The target is a Roadblock/LAMTOR2 domain-containing protein from Verrucomicrobiales: MGNNELIQYLSRSGNITGSFLVSPSGSYLAGDLPDFFDSTKIPVIAEEGYTVLETIRTKVPDAKEIRLDTHLLAIFLRDLGRTLLVVLVNDSAKANSAKIAIDVVARRYLPEGG

The starting design is a 67-residue minibinder: MLYRAVKRIIRALIPSESGRDLPLQMTVTADDREFRASAVLPPDSDSGTFVFVDADTGAEITFEDAD

Computed backbone of the complex, before any changes:
Amino acid sequence: MGNNELIQYLSRSGNITGSFLVSPSGSYLAGDLPDFFDSTKIPVIAEEGYTVLETIRTKVPDAKEIRLDTHLLAIFLRDLGRTLLVVLVNDSAKANSAKIAIDVVARRYLPEGG
Amino acid sequence: MLYRAVKRIIRALIPSESGRDLPLQMTVTADDREFRASAVLPPDSDSGTFVFVDADTGAEITFEDAD
Repeated sequence: MGNNELIQYLSRSGNITGSFLVSPSGSYLAGDLPDFFDSTKIPVIAEEGYTVLETIRTKVPDAKEIRLDTHLLAIFLRDLGRTLLVVLVNDSAKANSAKIAIDVVARRYLPEGG
Repeated sequence: MLYRAVKRIIRALIPSESGRDLPLQMTVTADDREFRASAVLPPDSDSGTFVFVDADTGAEITFEDAD
């Protein structure tokens, strides 16, 4: 499954407000993002997303996914091996279904798994 | 630092969260294990603690930021 097919699968699930893929260098690779999203923030989200993963991995070396739950938004940061998937969910009732969709695409994107 | 990185991500996505305490739940997933922490991130300090609790065993993992 390639980058665009992954994003299309997530968008068609109906549970996700937006999603995008970034490289470790912070480059935008693919996405489907809501109108309120400021795309100029993608490099900082990428940089800090990898920082969170690497910091967590100092004590949980096999960590693959971080979920941040705020009042307004659930944010998933999923390491796909060579890319980072960022998923936004504005309806907490849909966050668990979004997690299932993320697990599906992660298995199909990474032939050897994580 | 974990507090700073998380605040910068959330502020990039939700700019209205700047200048306020940020209540947050974090969930870390590693294969078949899940760790959860709750914190309130202050707007003006990157110092603090996350205590992650394994959902099944109750084991704790602590991250302390001191800036």

The binder's helix lies across a largely hydrophobic target surface that includes Ile45, Val52, Leu68 and Ile75, with Glu48 alongside. Its first strand pairs with the target's strand from Lys64 to Asp69, and its last strand reaches the target's Thr55, Ile56 and Lys59. All structures and outcomes here are model predictions, plausible but untested by experiment.

Each round edits the incumbent, the best binder so far. Residues named below belong to the target unless marked as the binder's.

What do L2Y, A12N, M26F and D31L do? The original side chains touch, respectively, Val52, Thr55 and Ile56; Lys41 and Ile45; Leu68; and the like-charged Asp62.

Result: Predicted affinity falls. The phenylalanine adds Val52 and Ile66 and the charge repulsion disappears, but the tyrosine loses Ile56 and the binder's Arg4 loses its salt bridge to Glu48. The larger rings may fit poorly.

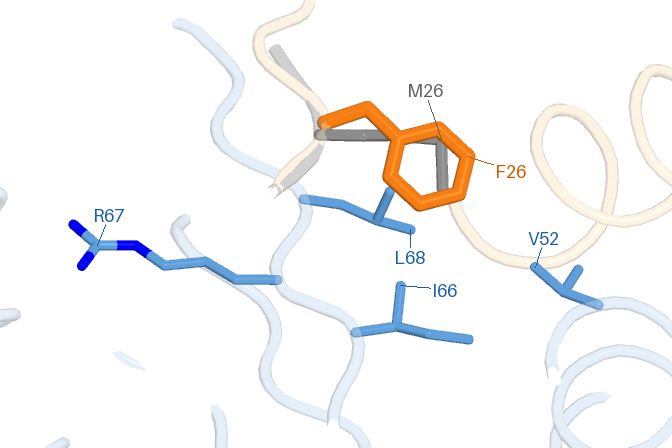
M26F beside Val52, Ile66 and Leu68, with the old side chain gray, the new one orange and target residues blue, as in every close-up. Dashes in these pictures mark polar contacts in a single prediction; only those that persist from model to model count as bonds in the text.

How do I14L, L24V, M26L and V28L fare? Position 14 touches Leu72 and Leu73, positions 24 and 26 touch Leu68, and position 28 touches Ile56 and Ile66.

Result: The modelled interaction is about unchanged, and the incumbent stays. The new leucines reach Thr70, Ile66 and Val60, but the valine only grazes Asp69 and salt bridges to Glu48 and Asp62 are lost. Gains and losses probably cancel.

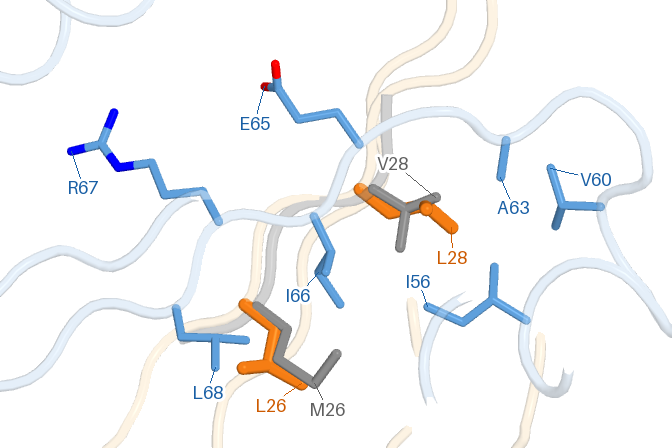
V28L and M26L near Ile56, Val60, Ile66 and Leu68.

What about L2F, A12L, L13Q and I14A? The binder's Leu13 sits in a pocket of Phe37, Ile45, Leu73, Ile75 and Leu88, while the other positions start as described above.

Result: The calculation disfavors them. The phenylalanine keeps its partners and the new leucine adds Val44, but glutamine loses Ile45 and Leu73, and alanine hardly reaches Leu73. Thinner hydrophobic packing is the likely cost.

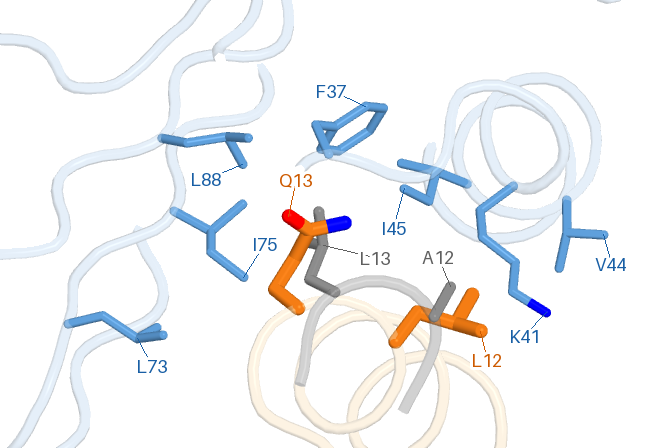
L13Q and A12L among Phe37, Val44, Ile45 and Ile75.

What happens with A12W, L13Y and F63E? The first two face Ile45 and its neighbors, and the binder's Phe63 rests against Thr55, Ile56 and Lys59.

Result: The modelled interaction gets much weaker. Both new rings touch Phe37, but glutamate makes no lasting contact, even with Lys59 available. Uncovering that patch probably hurts, and the rings may crowd each other.

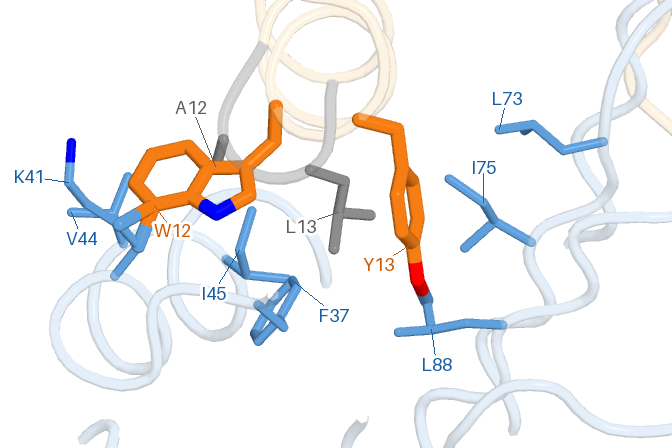
L13Y and A12W around Phe37, Lys41, Ile45 and Leu88.

How about I14L, E17L and L24V? The isoleucine touches Leu72 and Leu73, the glutamate brushes Leu72, and the leucine meets Leu68.

Result: Predicted affinity rises, and all three edits enter the incumbent. Position 14 keeps its partners, the valine makes only light contact, and position 17 now settles against Leu72. Replacing a charge beside that hydrophobic residue plausibly helps, although E17L is never tested alone.

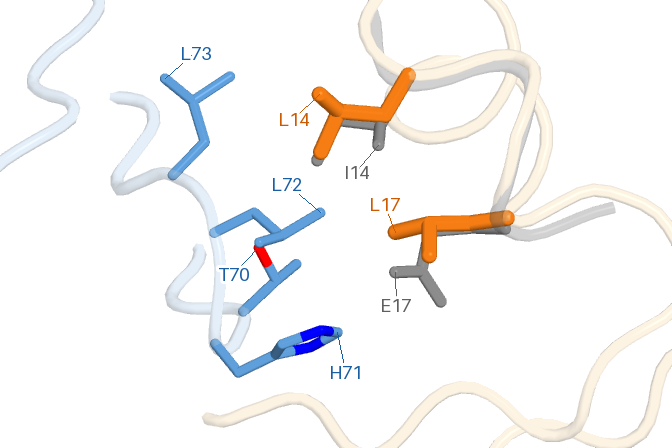
I14L and E17L beside Thr70, Leu72 and Leu73.

Where do A12W, T27Q and V28I lead? The alanine touches Lys41 and Ile45, the threonine pairs its backbone with Arg67, and the valine contacts Ile56 and Ile66.

Result: The modelled interaction weakens. The strand keeps its contacts, but tryptophan trades Ile45 for Val44 and the binder's Phe52 leaves Ile56. Added bulk may shift the fit.

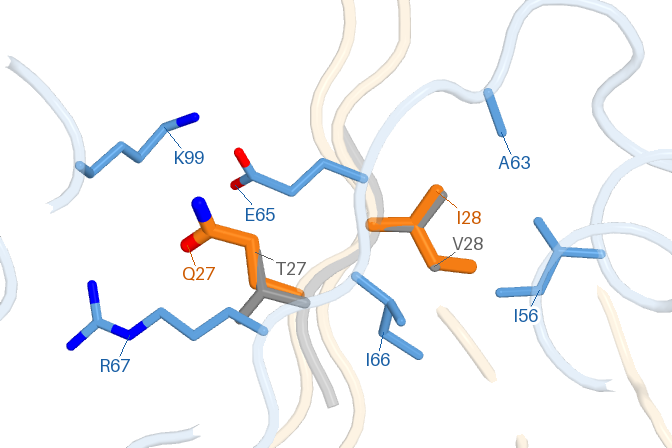
V28I and T27Q near Ile56, Ile66 and Arg67.

What follows from R8L, L13Q and F63Y? The arginine forms a salt bridge with Glu48, the leucine fills the pocket, and the phenylalanine covers Thr55, Ile56 and Lys59.

Result: This set is disfavored by the calculation. Tyrosine keeps the patch and adds a hydrogen bond to the backbone of Ile56. However, the salt bridge goes and glutamine retains only Phe37, losses that likely outweigh the gain.

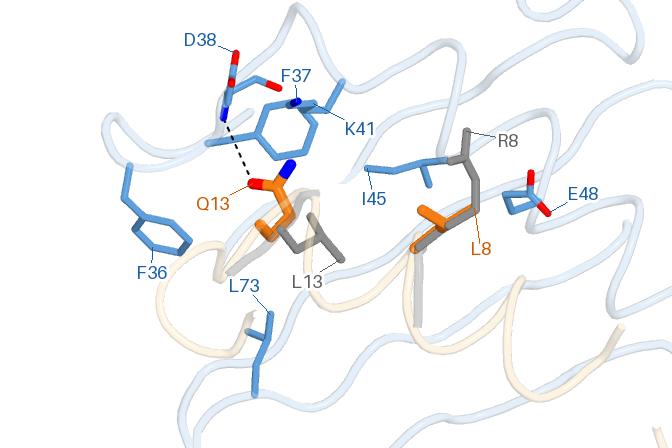
L13Q and R8L near Phe37, Ile45 and Glu48.

What do L2A, L13F, Q25E and F63D bring? Positions 2 and 63 both touch Thr55 and Ile56, position 13 occupies the pocket, and position 25 pairs with the backbone of Asp69.

Result: Predicted affinity falls sharply. The new phenylalanine reaches Val86, but alanine and aspartate almost abandon the target helix, and glutamate puts a like charge beside Asp69. Lost packing and repulsion probably add up.

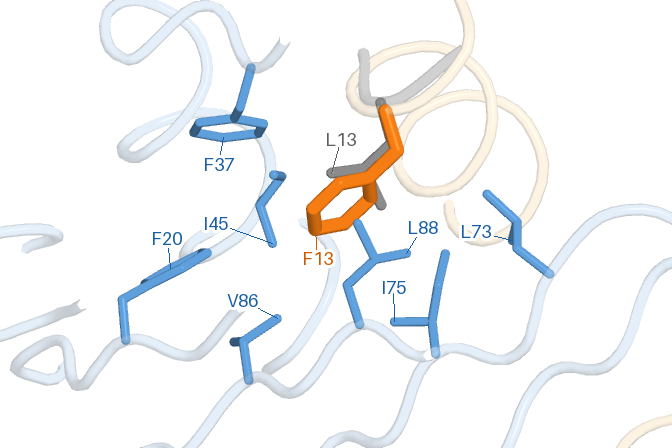
L13F among Phe37, Ile45, Ile75, Val86 and Leu88.

How do M1L, T27V and T29Y perform? The methionine skims Thr51 and Thr55, and the threonines make backbone hydrogen bonds to Arg67, Lys64 and Glu65.

Result: The modelled interaction gets weaker. The leucine only skims Thr55, but the strand pairing survives, valine adds packing with Arg67, and tyrosine meets Glu65 and Lys99. These contacts do not explain the decline.

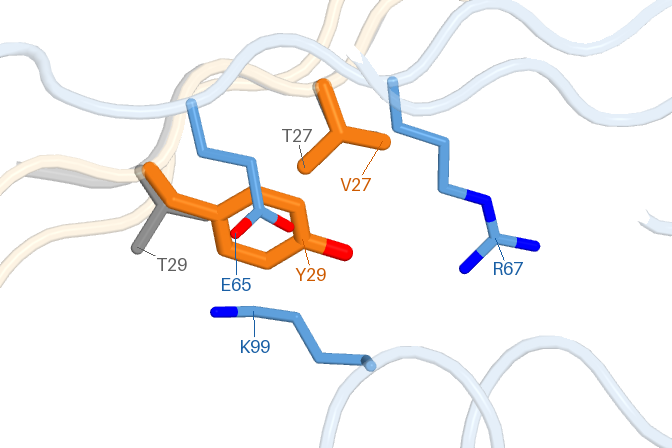
T29Y and T27V beside Glu65, Arg67 and Lys99.

What of R8K, I10H, A12Q and T27E? The outgoing residues engage Glu48, Thr70, Lys41 with Ile45, and the backbone of Arg67, respectively.

Result: The calculation strongly disfavors them. The salt bridge and strand pairing persist, and glutamine adds Val44. Histidine reaches Leu68 and Ile75 as the binder's Val6 loses Leu68, so burying a polar ring there may be costly.

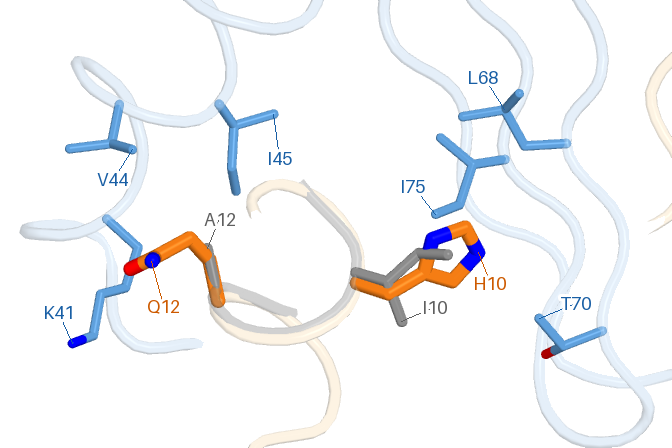
A12Q and I10H near Val44, Ile45, Leu68 and Ile75.

What comes of L13I, M26V, D54N and A59E? The leucine sits in the pocket, the methionine touches Leu68, and the other two have no stable target contact.

Result: The modelled interaction gets stronger, and all four edits are carried forward. Isoleucine holds Ile45, Ile75 and Leu88 but gives up Phe37 and Leu73, valine keeps Leu68, and positions 54 and 59 stay clear of the target. The contacts offer no clear explanation, though valine's preference for strands may help.

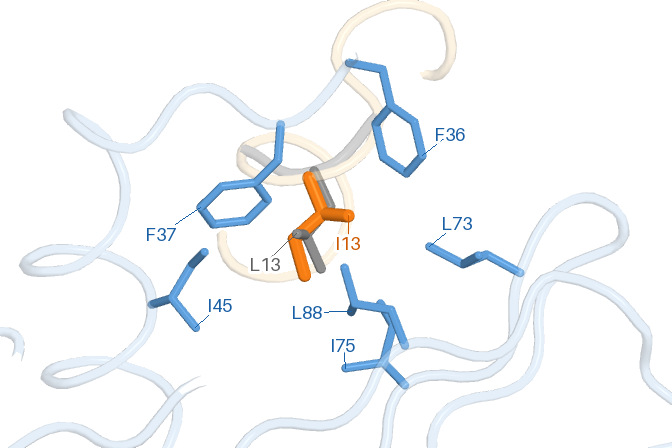
L13I beside Ile45, Ile75 and Leu88.

What do I10N, L17H and F63N change? The isoleucine touches Thr70, the leucine touches Thr70 and Leu72, and the phenylalanine covers the patch around Ile56.

Result: Predicted affinity drops steeply. Histidine keeps only Leu72, and both asparagines make just glancing contacts. Polar side chains seem poor substitutes for this hydrophobic cover.

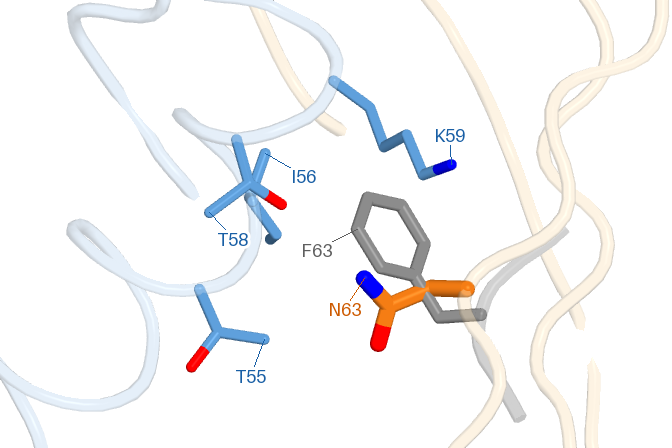
F63N near Thr55, Ile56, Thr58 and Lys59.

How do I9W, V24K, T27D and D31Y turn out? The isoleucine touches Glu48 and Leu68, the valine grazes Asp69, the threonine pairs with Arg67, and the aspartate lies near Asp62.

Result: They are heavily disfavored by the calculation. Lysine bonds to the backbone of Asp69 and tyrosine meets Asp62, but the new aspartate sits near Asp69's like charge. Tryptophan reaches Gly49, Val52 and Leu77 and may wedge the helices apart, since the binder's Arg4 and Ala5 lose Glu48.

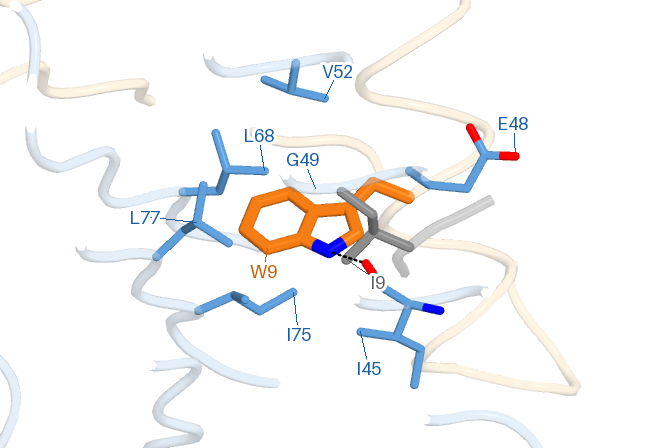
I9W among Ile45, Glu48, Gly49, Val52 and Leu77.

What about A5Y, L14F, V28Y and I61M? These positions touch, in turn, Glu48 and Thr51; Leu72 and Leu73; Ile56 and Ile66; and Lys59.

Result: Predicted affinity declines. Phenylalanine adds Phe36 and methionine adds Val60, but the tyrosines trade Glu48 for Val52 and Ile66 for Val60. The binder's Arg4 also loses its salt bridge, suggesting that the rings disturb a close fit.

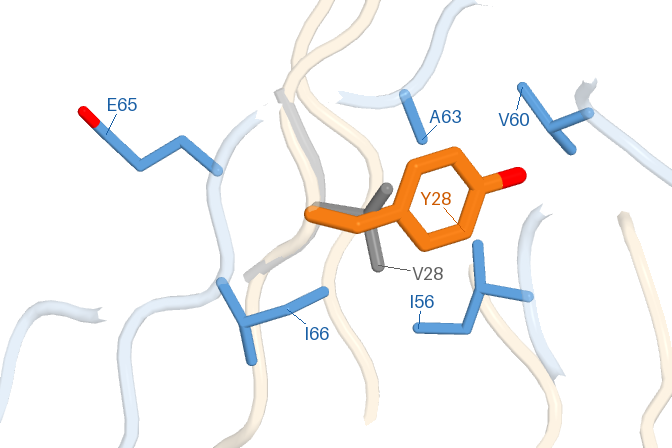
V28Y near Ile56, Val60 and Ile66.

What happens with R8Y, P23G, A30L and F63N? The arginine bridges to Glu48, the proline brushes Asp69 and Thr70, the alanine touches Asp62, and the phenylalanine lies over Ile56.

Result: The modelled interaction becomes far weaker. Glycine changes little and leucine adds Val60, but salt bridges to Glu48 and Asp62 vanish, as does the backbone bond to Lys64. Asparagine again leaves Ile56, probably a large part of the cost.

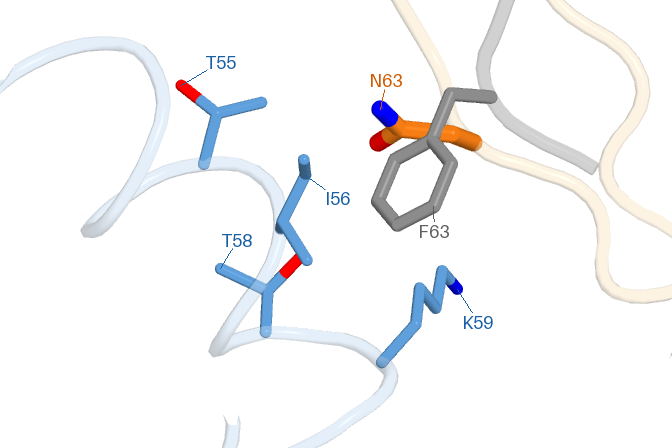
F63N beside Thr55, Ile56, Thr58 and Lys59.

Where do I9M, I10D, A12Y and V24A lead? The isoleucines contact Glu48, Leu68 and Thr70, the alanine touches Lys41 and Ile45, and the valine skims Asp69.

Result: Predicted affinity falls a long way. Methionine extends to Val52 and Leu77, tyrosine reaches Val44 and Glu48, and the other two keep their partners. The binder's Arg4 loses Glu48, and crowding plus a partly buried aspartate may be responsible.

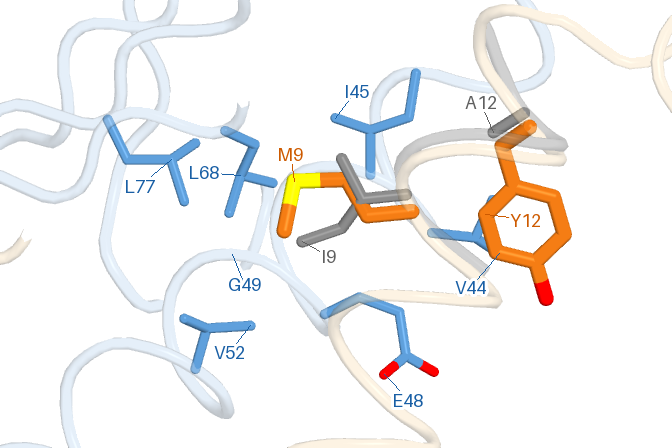
I9M and A12Y near Val44, Glu48, Val52 and Leu77.

How do I13S, F52G and I61M fare? Position 13 holds Ile45, Ile75 and Leu88, position 52 touches Ile56, and position 61 touches Lys59.

Result: The calculation disfavors them by a wide margin. Serine scarcely reaches the pocket walls, glycine loses Ile56, and methionine moves to Val60. Both small residues likely leave cavities, and glycine may also loosen the binder's sheet.

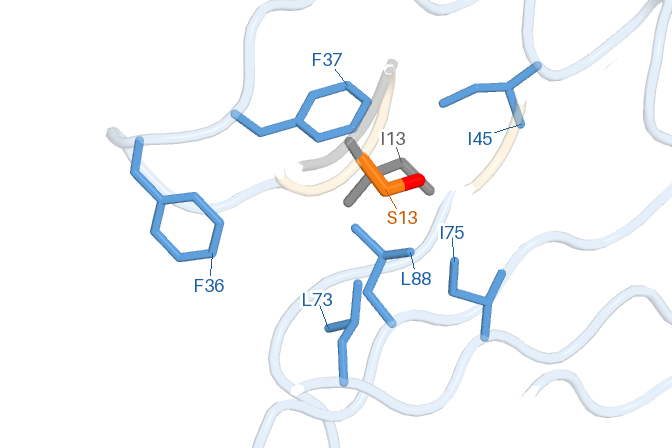
I13S within reach of Phe37, Ile45, Ile75 and Leu88.

What do I13F, Q25N, V26L and N54D do? The isoleucine occupies the pocket, the glutamine pairs with Asp69, the valine touches Leu68, and the asparagine lacks a stable partner.

Result: The modelled interaction gets weaker. Phenylalanine adds Phe37 and Val86 while the other contacts hold. The contacts do not account for the loss, though the ring may be too large for the pocket.

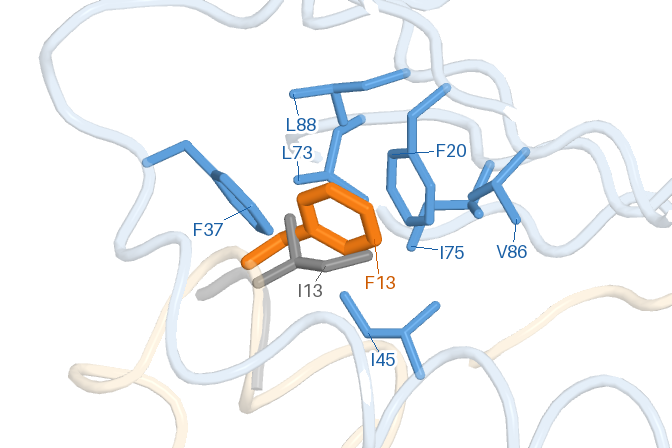
I13F among Phe37, Ile45, Ile75, Val86 and Leu88.

The best design overall carries L13I, I14L, E17L, L24V, M26V, D54N and A59E. It is favored over the start by the calculation, and its interface is predicted with confidence.

Its sequence is: MLYRAVKRIIRAILPSLSGRDLPVQVTVTADDREFRASAVLPPDSDSGTFVFVNADTGEEITFEDAD

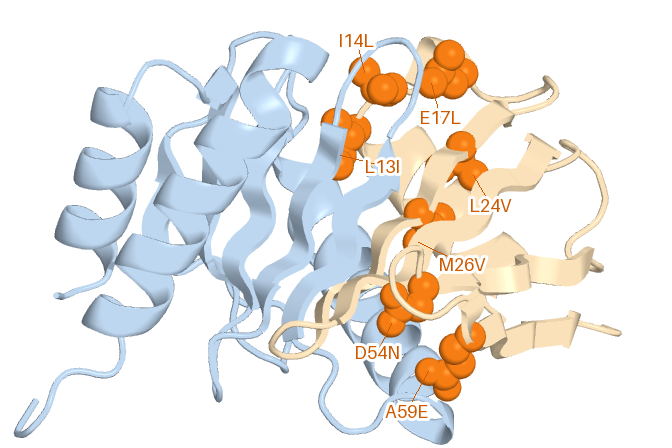
The final complex, with the target pale blue, the binder pale orange and side chains that differ from the start as orange spheres.

So what does this target want? Edits always come in groups, so single-position preferences are inferences. The predictions favor a branched aliphatic residue at binder position 13 for the Ile45, Ile75 and Leu88 pocket, and leucines at 14 and 17 against Leu72. They favor hydrophobic cover for Ile56 from binder positions 2, 28, 52 and 63, especially phenylalanine at 63, where every nonaromatic polar replacement accompanies a large predicted loss.

They also favor keeping the binder's isoleucines at 9 and 10, small alanines at 5 and 12, and arginines at 4 and 8 facing Glu48. The first strand does best with its backbone pairing intact and compact valines at 26 and 28. The calculation argues against polar residues at binder positions 10 and 13, new acidic side chains near Asp69, and extra bulk along the binder's helix, even when that bulk touches more of the target.